Researcher: An enzyme that handles phosphate offers a binder positive charges and histidines, with nonpolar surface close by. How does a small protein satisfy both kinds of chemistry at once? The target is a phosphohistidine phosphatase from Propionibacteriaceae, and the design is a 63-residue minibinder.

Target sequence: MDQRPSGTSANQHVLYLMRHAKAEELHPGDADHTRELTERGRGQARAVGEWLEQTGEQIDRVLCSEAARARQTLEDLGIDAPAEYRWELYNSGADRILDQLRKVDEDVRTVLVVAHAPGIPALTWDLVEPISSDQGARATIAHHFPAATIVRLEFSGTWQDLESARLTHARVD

Starting binder: MTLTRDELIEVIATAVKKATAWSVAKGFIPPPGSGIEDTDDQIDDFADVLNFVLDEELEKALA

Here is the predicted structure of the unmutated complex.
Amino acid sequence: MDQRPSGTSANQHVLYLMRHAKAEELHPGDADHTRELTERGRGQARAVGEWLEQTGEQIDRVLCSEAARARQTLEDLGIDAPAEYRWELYNSGADRILDQLRKVDEDVRTVLVVAHAPGIPALTWDLVEPISSDQGARATIAHHFPAATIVRLEFSGTWQDLESARLTHARVD
Amino acid sequence: MTLTRDELIEVIATAVKKATAWSVAKGFIPPPGSGIEDTDDQIDDFADVLNFVLDEELEKALA
């Protein structure tokens, strides 16, 4: 009768990984980090914000790339959470993003990262536990991780030792 | 340290090749020779990947 509980209780950490929304092309003479969201990109970010609101979960900390397009994505999410802007998240691979996550204070339960491809999708794929994860969410992002994609992962243990997590949700715009 | 023009061309060519291979393998752009044109979203996705790969190749070349 008492088969198995959900297994998401005490010491559960939640990680949201989000690729910034659609940005404008790089204009000649401008630096890449100054590229801004398109109007479509702003709409994508607002839709993700609505999706996050529906979860009912509180985001305790945001780690956001310093790039304009990432800052604007976070702005349009419209969430009420403390944000730290990190140059280390700009144009970074999965390993560097993971390094930043491993430094998060252990009393922080839920983190959102807003950064870039390929780092965000690569880190997602590196972390996903293939058996315990939601198979529909895995399929959604297996070969498609466009701008404004957000995933929800959860794991037990510490941020310092993070190396795998259960993918619970994936939202592609 | 600086790169010669030829060294820079090699860095760029390598970065494009690697970014293309990764982007095709992950579904960001269609395979070469498929007859499928890139969408605006796919061009933008590729640009992000290329920006990352080029940064890595430049670091290697200047090390």

Modeller: Every structure and outcome here is computed, with nothing measured in a lab. Each mutant is made from the best design so far, the template, and compared with it.

Researcher: Binder Asp48, in helix 2, forms salt bridges with target Arg19 and Arg35. Asp48 to Glu: gain, loss, or wash?

Modeller: A predicted gain, and this becomes the template. Glu48 pairs with target Arg19 and Arg69, hydrogen-bonds to His20 and His116, and rests against Ala117. The extra methylene probably carries the acid deeper into the site.

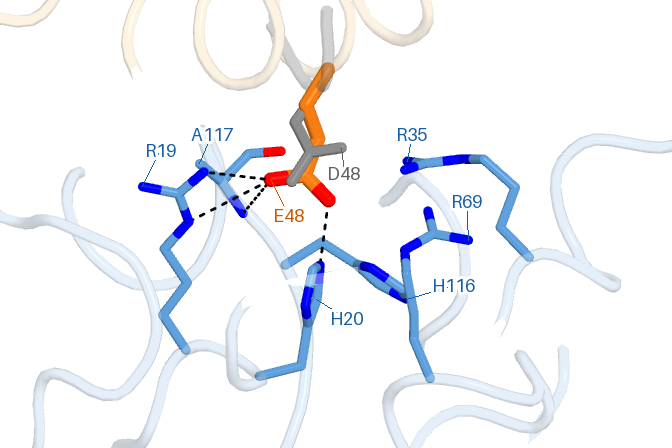
Asp48 to Glu, with the old side chain gray, the new one orange, and target Arg19, His20, Arg35, Arg69, His116 and Ala117 blue. Each close-up shows one of several predicted models, with close polar atoms joined by dashes; a bond that most other predictions lack is treated as absent in the text.

Researcher: The binder's loop residue Phe28 lies against target Ala117 and Phe145, and its Asn51, in helix 2, hydrogen-bonds to target Asn91. Is binding better with Phe28 to Trp plus Asn51 to Met?

Modeller: No, it is predicted to be far worse. No reliable bound arrangement emerges, and this pair alone cannot show which replacement is responsible.

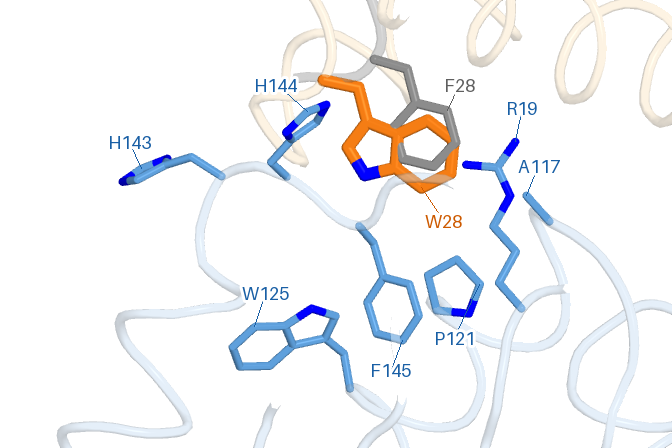
Phe28 to Trp, with target residues including Ala117, Pro121 and Phe145.

Researcher: Binder Val53, in helix 2, has no consistent target contact. Which way does binding move with Val53 to Tyr?

Modeller: Upward in the prediction, so Tyr53 joins the template. It has no consistent contact either. Elsewhere, binder Asn51 switches from target Asn91 to Asp32, and binder Glu48 loses target Arg69. These shifts do not explain the gain.

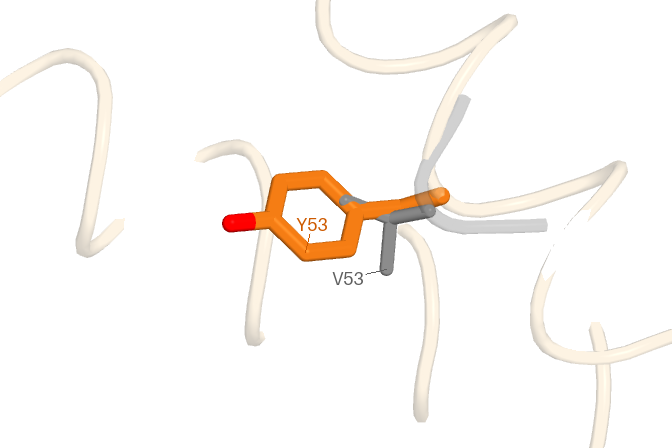
Val53 to Tyr, with no target residue near enough to draw.

Researcher: In helix 2, binder Asp41 pairs with target Lys22 and Arg40, while binder Glu48 engages target Arg19, His20, His116 and Ala117. Tell me what Asp41 to Ile plus Glu48 to Gln does to affinity.

Modeller: It lowers predicted affinity sharply, leaving no trustworthy placement of the binder. Removing two negative charges that face a basic surface is the likely cause, though their shares cannot be separated.

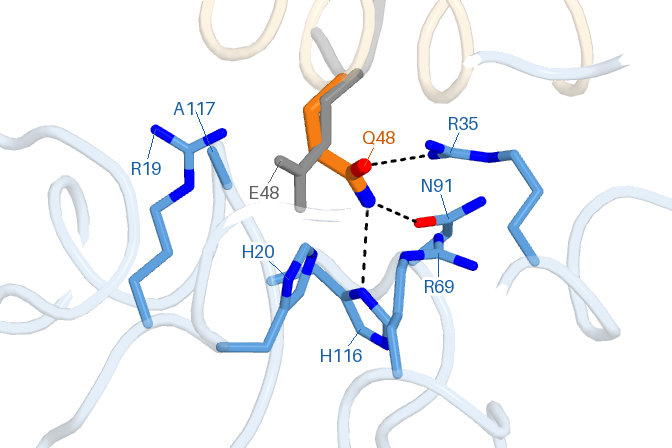
Glu48 to Gln, with target residues including Arg19, His20, His116 and Ala117.

Researcher: Binder Val49, in helix 2, touches target Pro118. Val49 to Phe: keep or toss?

Modeller: Toss; modelled binding worsens greatly. The ring reaches target Ala117 as well as Pro118, but binder Phe28 loses its contact with that alanine, and binder Glu48 its hydrogen bond to the alanine's backbone. The added bulk seems to displace useful neighbours.

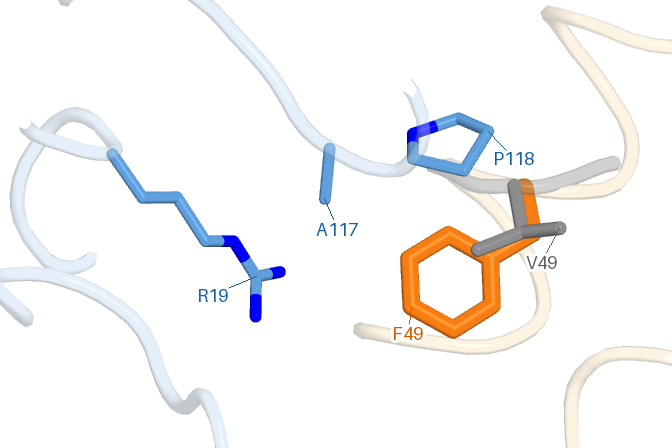
Val49 to Phe, with target Arg19, Ala117 and Pro118.

Researcher: Binder Trp22, in helix 1, lies across target Pro118, Pro121 and Trp125. Does Trp22 to Phe improve affinity?

Modeller: No, predicted affinity drops. Phe22 keeps both target prolines but misses Trp125, and binder Glu48 trades its hydrogen bond to the target's Ala117 backbone for one to His116. The smaller ring may fill this surface less well.

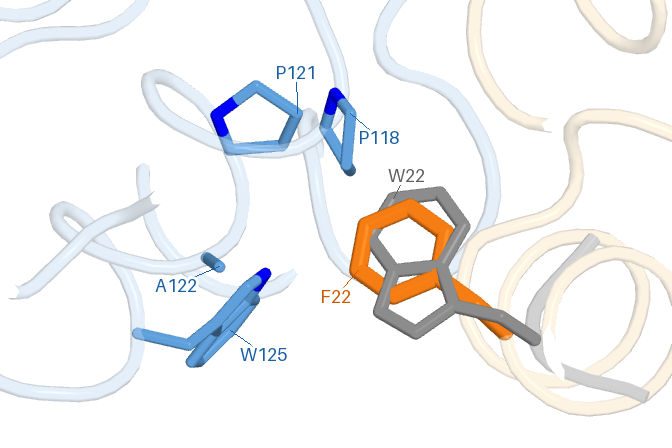
Trp22 to Phe, with target Pro118, Pro121, Ala122 and Trp125.

Researcher: Binder Lys26, in helix 1, leans on target Trp125. Is Lys26 to Met a gain, a loss, or a wash?

Modeller: A predicted wash, so the template stays. Met26 also meets target Trp125, although binder Trp22 no longer does. The contact probably depends on a long side chain more than on charge.

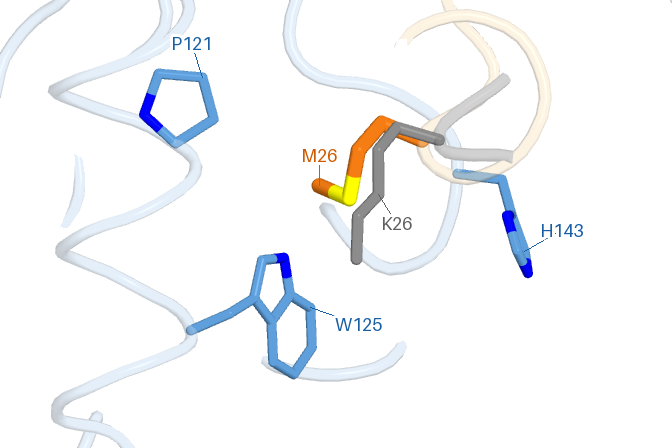
Lys26 to Met, with target Pro121, Trp125 and His143.

Researcher: The template's Trp22 still covers target Pro118, Pro121 and Trp125. Is binding better with Trp22 to Tyr?

Modeller: No, far worse by prediction. Tyr22 touches only target Pro118, hydrogen-bonding to its backbone, and binder Lys26 loses target Trp125. Satisfying the hydroxyl may draw the ring away from the wider nonpolar patch.

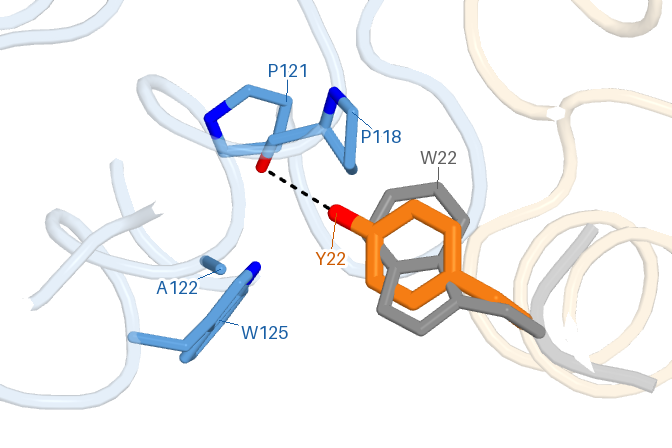
Trp22 to Tyr, with target Pro118, Pro121, Ala122 and Trp125.

Researcher: Binder Phe28 sits against target Ala117 and Phe145. In which direction does Phe28 to Arg move binding?

Modeller: Steeply downward, as modelled. Arg28 lies against target His143 instead, and binder Asp41 loses its salt bridge to target Arg40. A positive charge probably suits this nonpolar spot poorly, especially beside a basic site.

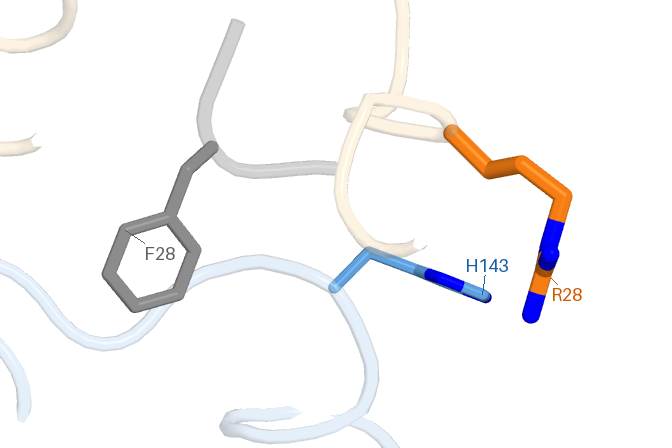
Phe28 to Arg, with target His143 and the old binder overlaid on the new pose.

Researcher: Binder Lys26 contacts target Trp125, while binder Asp38, in a loop, has no regular target partner. What does Lys26 to Met plus Asp38 to Trp do to affinity?

Modeller: It raises predicted affinity, and both replacements enter the template. Met26 holds target Trp125, which binder Trp22 again releases, and Trp38 finds no regular partner. Since Met26 alone is neutral, Trp38 or the combination appears responsible, but the contacts do not show how.

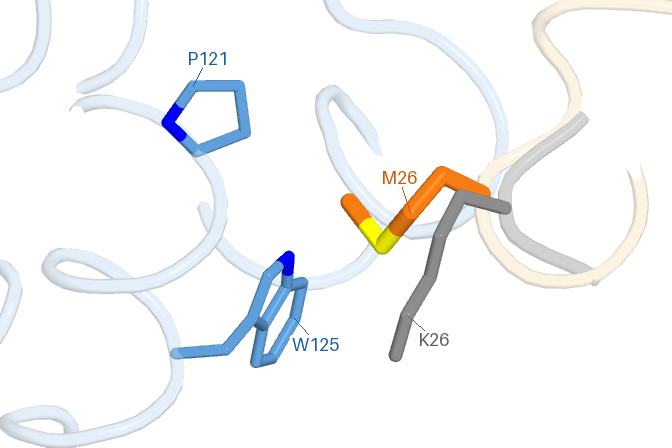
Lys26 to Met, with target Pro121 and Trp125.

Researcher: Now binder Trp22 touches target Pro118 and Pro121, and binder Met26 touches target Trp125. Trp22 to Tyr plus Met26 to Lys: keep or toss?

Modeller: Toss; expected binding is much weaker. Tyr22 retains only target Pro118, and Lys26 merely grazes target Trp125 and its surroundings. This resembles the earlier tyrosine mutant, though the lysine may contribute.

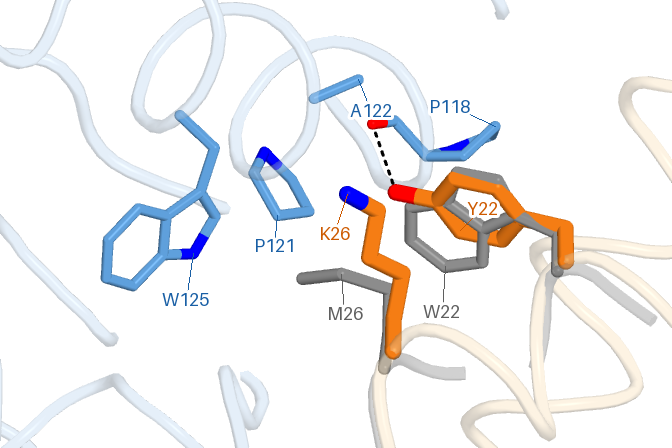
Trp22 to Tyr and Met26 to Lys, with target Pro118, Pro121, Ala122 and Trp125.

Researcher: In this template, binder Phe28 still meets target Ala117 and Phe145. Does Phe28 to Arg improve affinity here?

Modeller: No, computed affinity drops heavily, and the binder cannot be placed with confidence. Burying a charge against nonpolar residues again seems the likely problem.

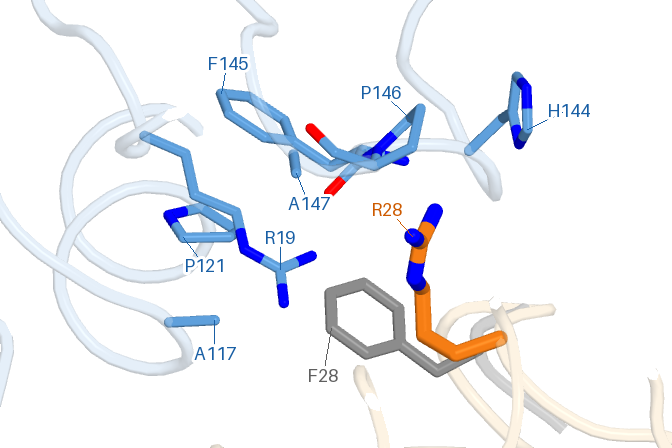
Phe28 to Arg, with target residues including Arg19, Ala117 and Phe145.

Researcher: Binder Phe52, in helix 2, covers target Asn91, Ser92, Gly93 and Pro118, with a backbone hydrogen bond to Asn91. Phe52 to Ala: gain, loss, or wash?

Modeller: A predicted loss. Ala52 touches only target Asn91 and Pro118, and the hydrogen bond is gone. A methyl group presumably cannot cover this target loop as a flat ring does.

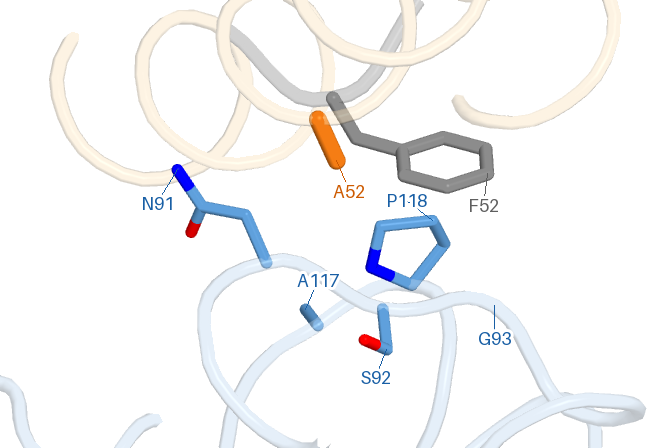
Phe52 to Ala, with target Asn91, Ser92, Gly93, Ala117 and Pro118.

Researcher: Binder Asp44, in helix 2, pairs with target Lys22 but lies near the like charge of target Glu25. Is binding better with Asp44 to Glu?

Modeller: No, it is predicted to be about the same, and Asp44 stays. Glu44 only brushes target Lys22, Ala23 and Glu25. Losing an attraction and easing a repulsion may cancel out.

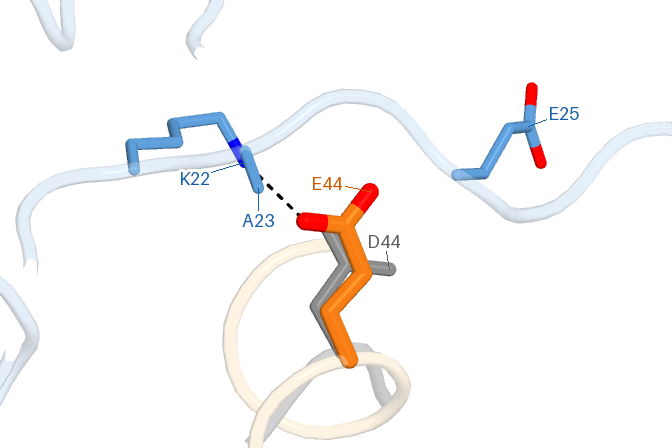
Asp44 to Glu, with target Lys22, Ala23 and Glu25.

Researcher: Take binder Phe28, on target Ala117 and Phe145. Which way does binding go with Phe28 to Gln?

Modeller: Far downward, in the prediction. Gln28 touches target Phe145 and hydrogen-bonds to its backbone, but loses Ala117. A polar bond apparently cannot make up for the ring's nonpolar contact.

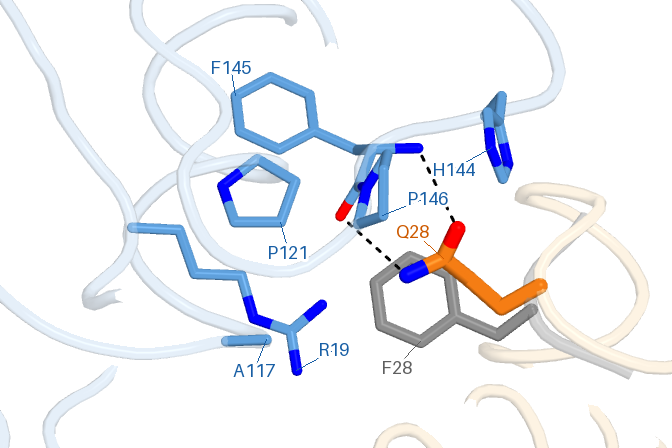
Phe28 to Gln, with target residues including Ala117, Pro121 and Phe145.

Researcher: Binder Phe52 spans target Asn91 through Gly93, plus Pro118. Tell me what Phe52 to Thr does to affinity.

Modeller: It lowers modelled affinity. Thr52 reaches target Asn91, Ser92 and Pro118 but, like alanine, lacks the Gly93 contact and the backbone hydrogen bond. It too is probably undersized.

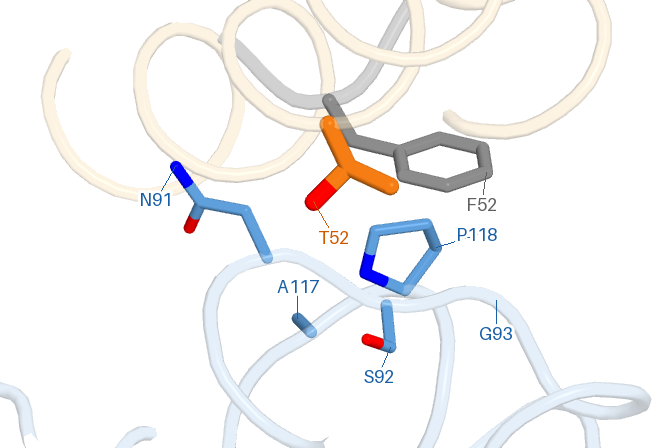
Phe52 to Thr, with target Asn91, Ser92, Gly93, Ala117 and Pro118.

Researcher: With binder Phe28 resting on target Ala117 and Phe145, is Phe28 to Trp by itself one to keep or toss?

Modeller: Toss; predicted binding worsens, though less than with arginine or glutamine. Trp28 keeps both partners and adds target Pro121. Aromatic character seems to help, but the larger ring may fit less comfortably.

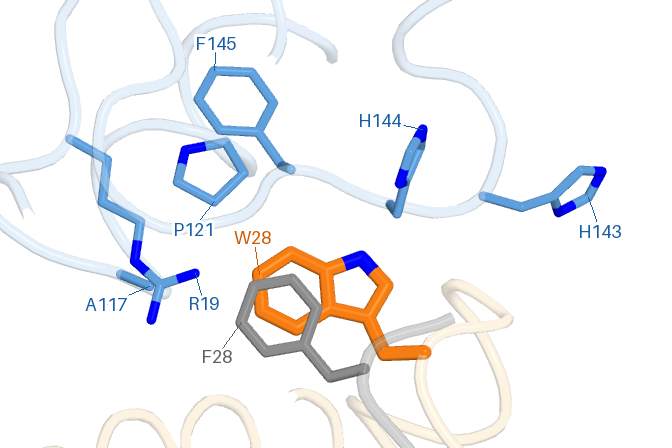
Phe28 to Trp, with target residues including Ala117, Pro121 and Phe145.

Researcher: Binder Asp41 pairs with target Lys22 and Arg40, and binder Asp55, further along helix 2, hydrogen-bonds to target Asn91. Does Asp41 to Asn plus Asp55 to Glu improve affinity?

Modeller: No, expected affinity falls sharply. Asn41 has just a hydrogen bond to target Lys22, and Glu55 scarcely reaches target Asn91. The lost salt bridges are a plausible cause, but neither replacement is tested alone.

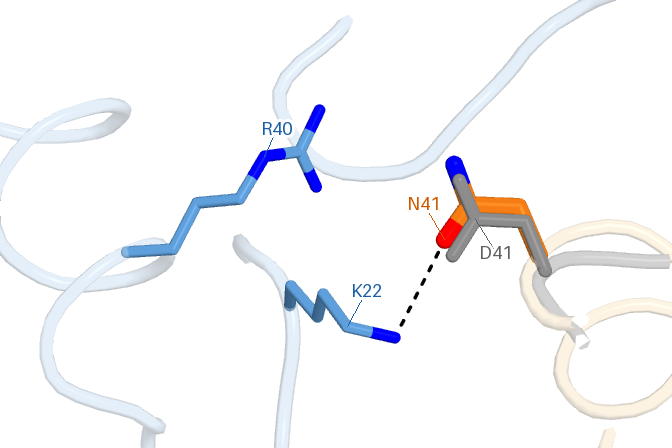
Asp41 to Asn, with target Lys22 and Arg40.

Researcher: Binder Trp22 lies on target Pro118 and Pro121. Trp22 to Glu: gain, loss, or wash?

Modeller: A computed loss. Glu22 keeps only target Pro118, while binder Met26 leaves target Trp125 for Pro118, Pro121 and Ala122. Methionine may partly fill the vacated space, which could explain why this costs less than tyrosine does.

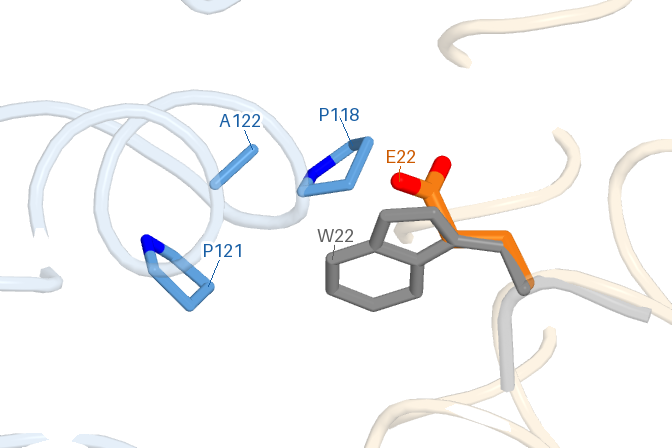
Trp22 to Glu, with target Pro118, Pro121 and Ala122.

Researcher: Which design ranks highest overall?

Modeller: The one carrying Asp48 to Glu, Val53 to Tyr, Lys26 to Met and Asp38 to Trp. It is predicted to bind far better than the start, with a confidently modelled interface.

Its sequence: MTLTRDELIEVIATAVKKATAWSVAMGFIPPPGSGIEWTDDQIDDFAEVLNFYLDEELEKALA

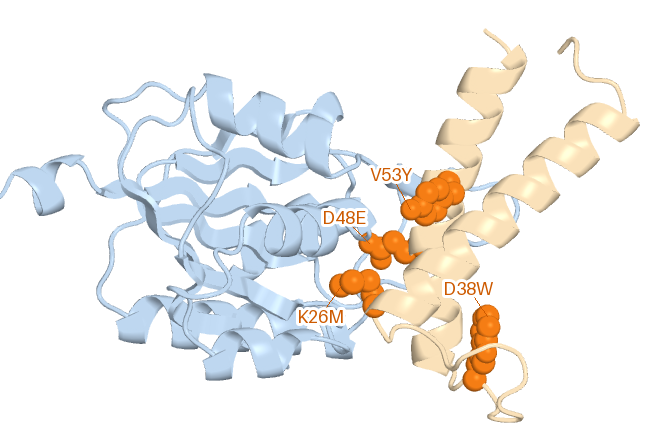
The final complex, with the target pale blue, the binder pale orange, and side chains that differ from the start as orange spheres.

Researcher: What does this target want from a binder?

Modeller: The predictions favor acids along helix 2, facing the basic site. Binder Glu48 does better than aspartate at target Arg19 and His20. Binder Asp41 pairs with target Lys22 and Arg40, though the evidence for its importance comes from double mutants. Binder Asp45 also pairs with target Arg19 but is never varied, and binder position 44 accepts either acid.

Beside the acids, they favor nonpolar binder side chains of closely matched size: Trp22 over the target's prolines, Phe28 against target Ala117 and Phe145, Phe52 across the target's Asn91 loop, and a compact Val49. Binder position 26 can meet target Trp125 with lysine or methionine. The binder's Tyr53 and Trp38 accompany gains that direct contacts do not explain.

In the binder, the predictions argue against neutralizing the central acids, putting polar groups or differently sized rings at 22 and 28, shrinking 52, and placing a bulky ring at 49.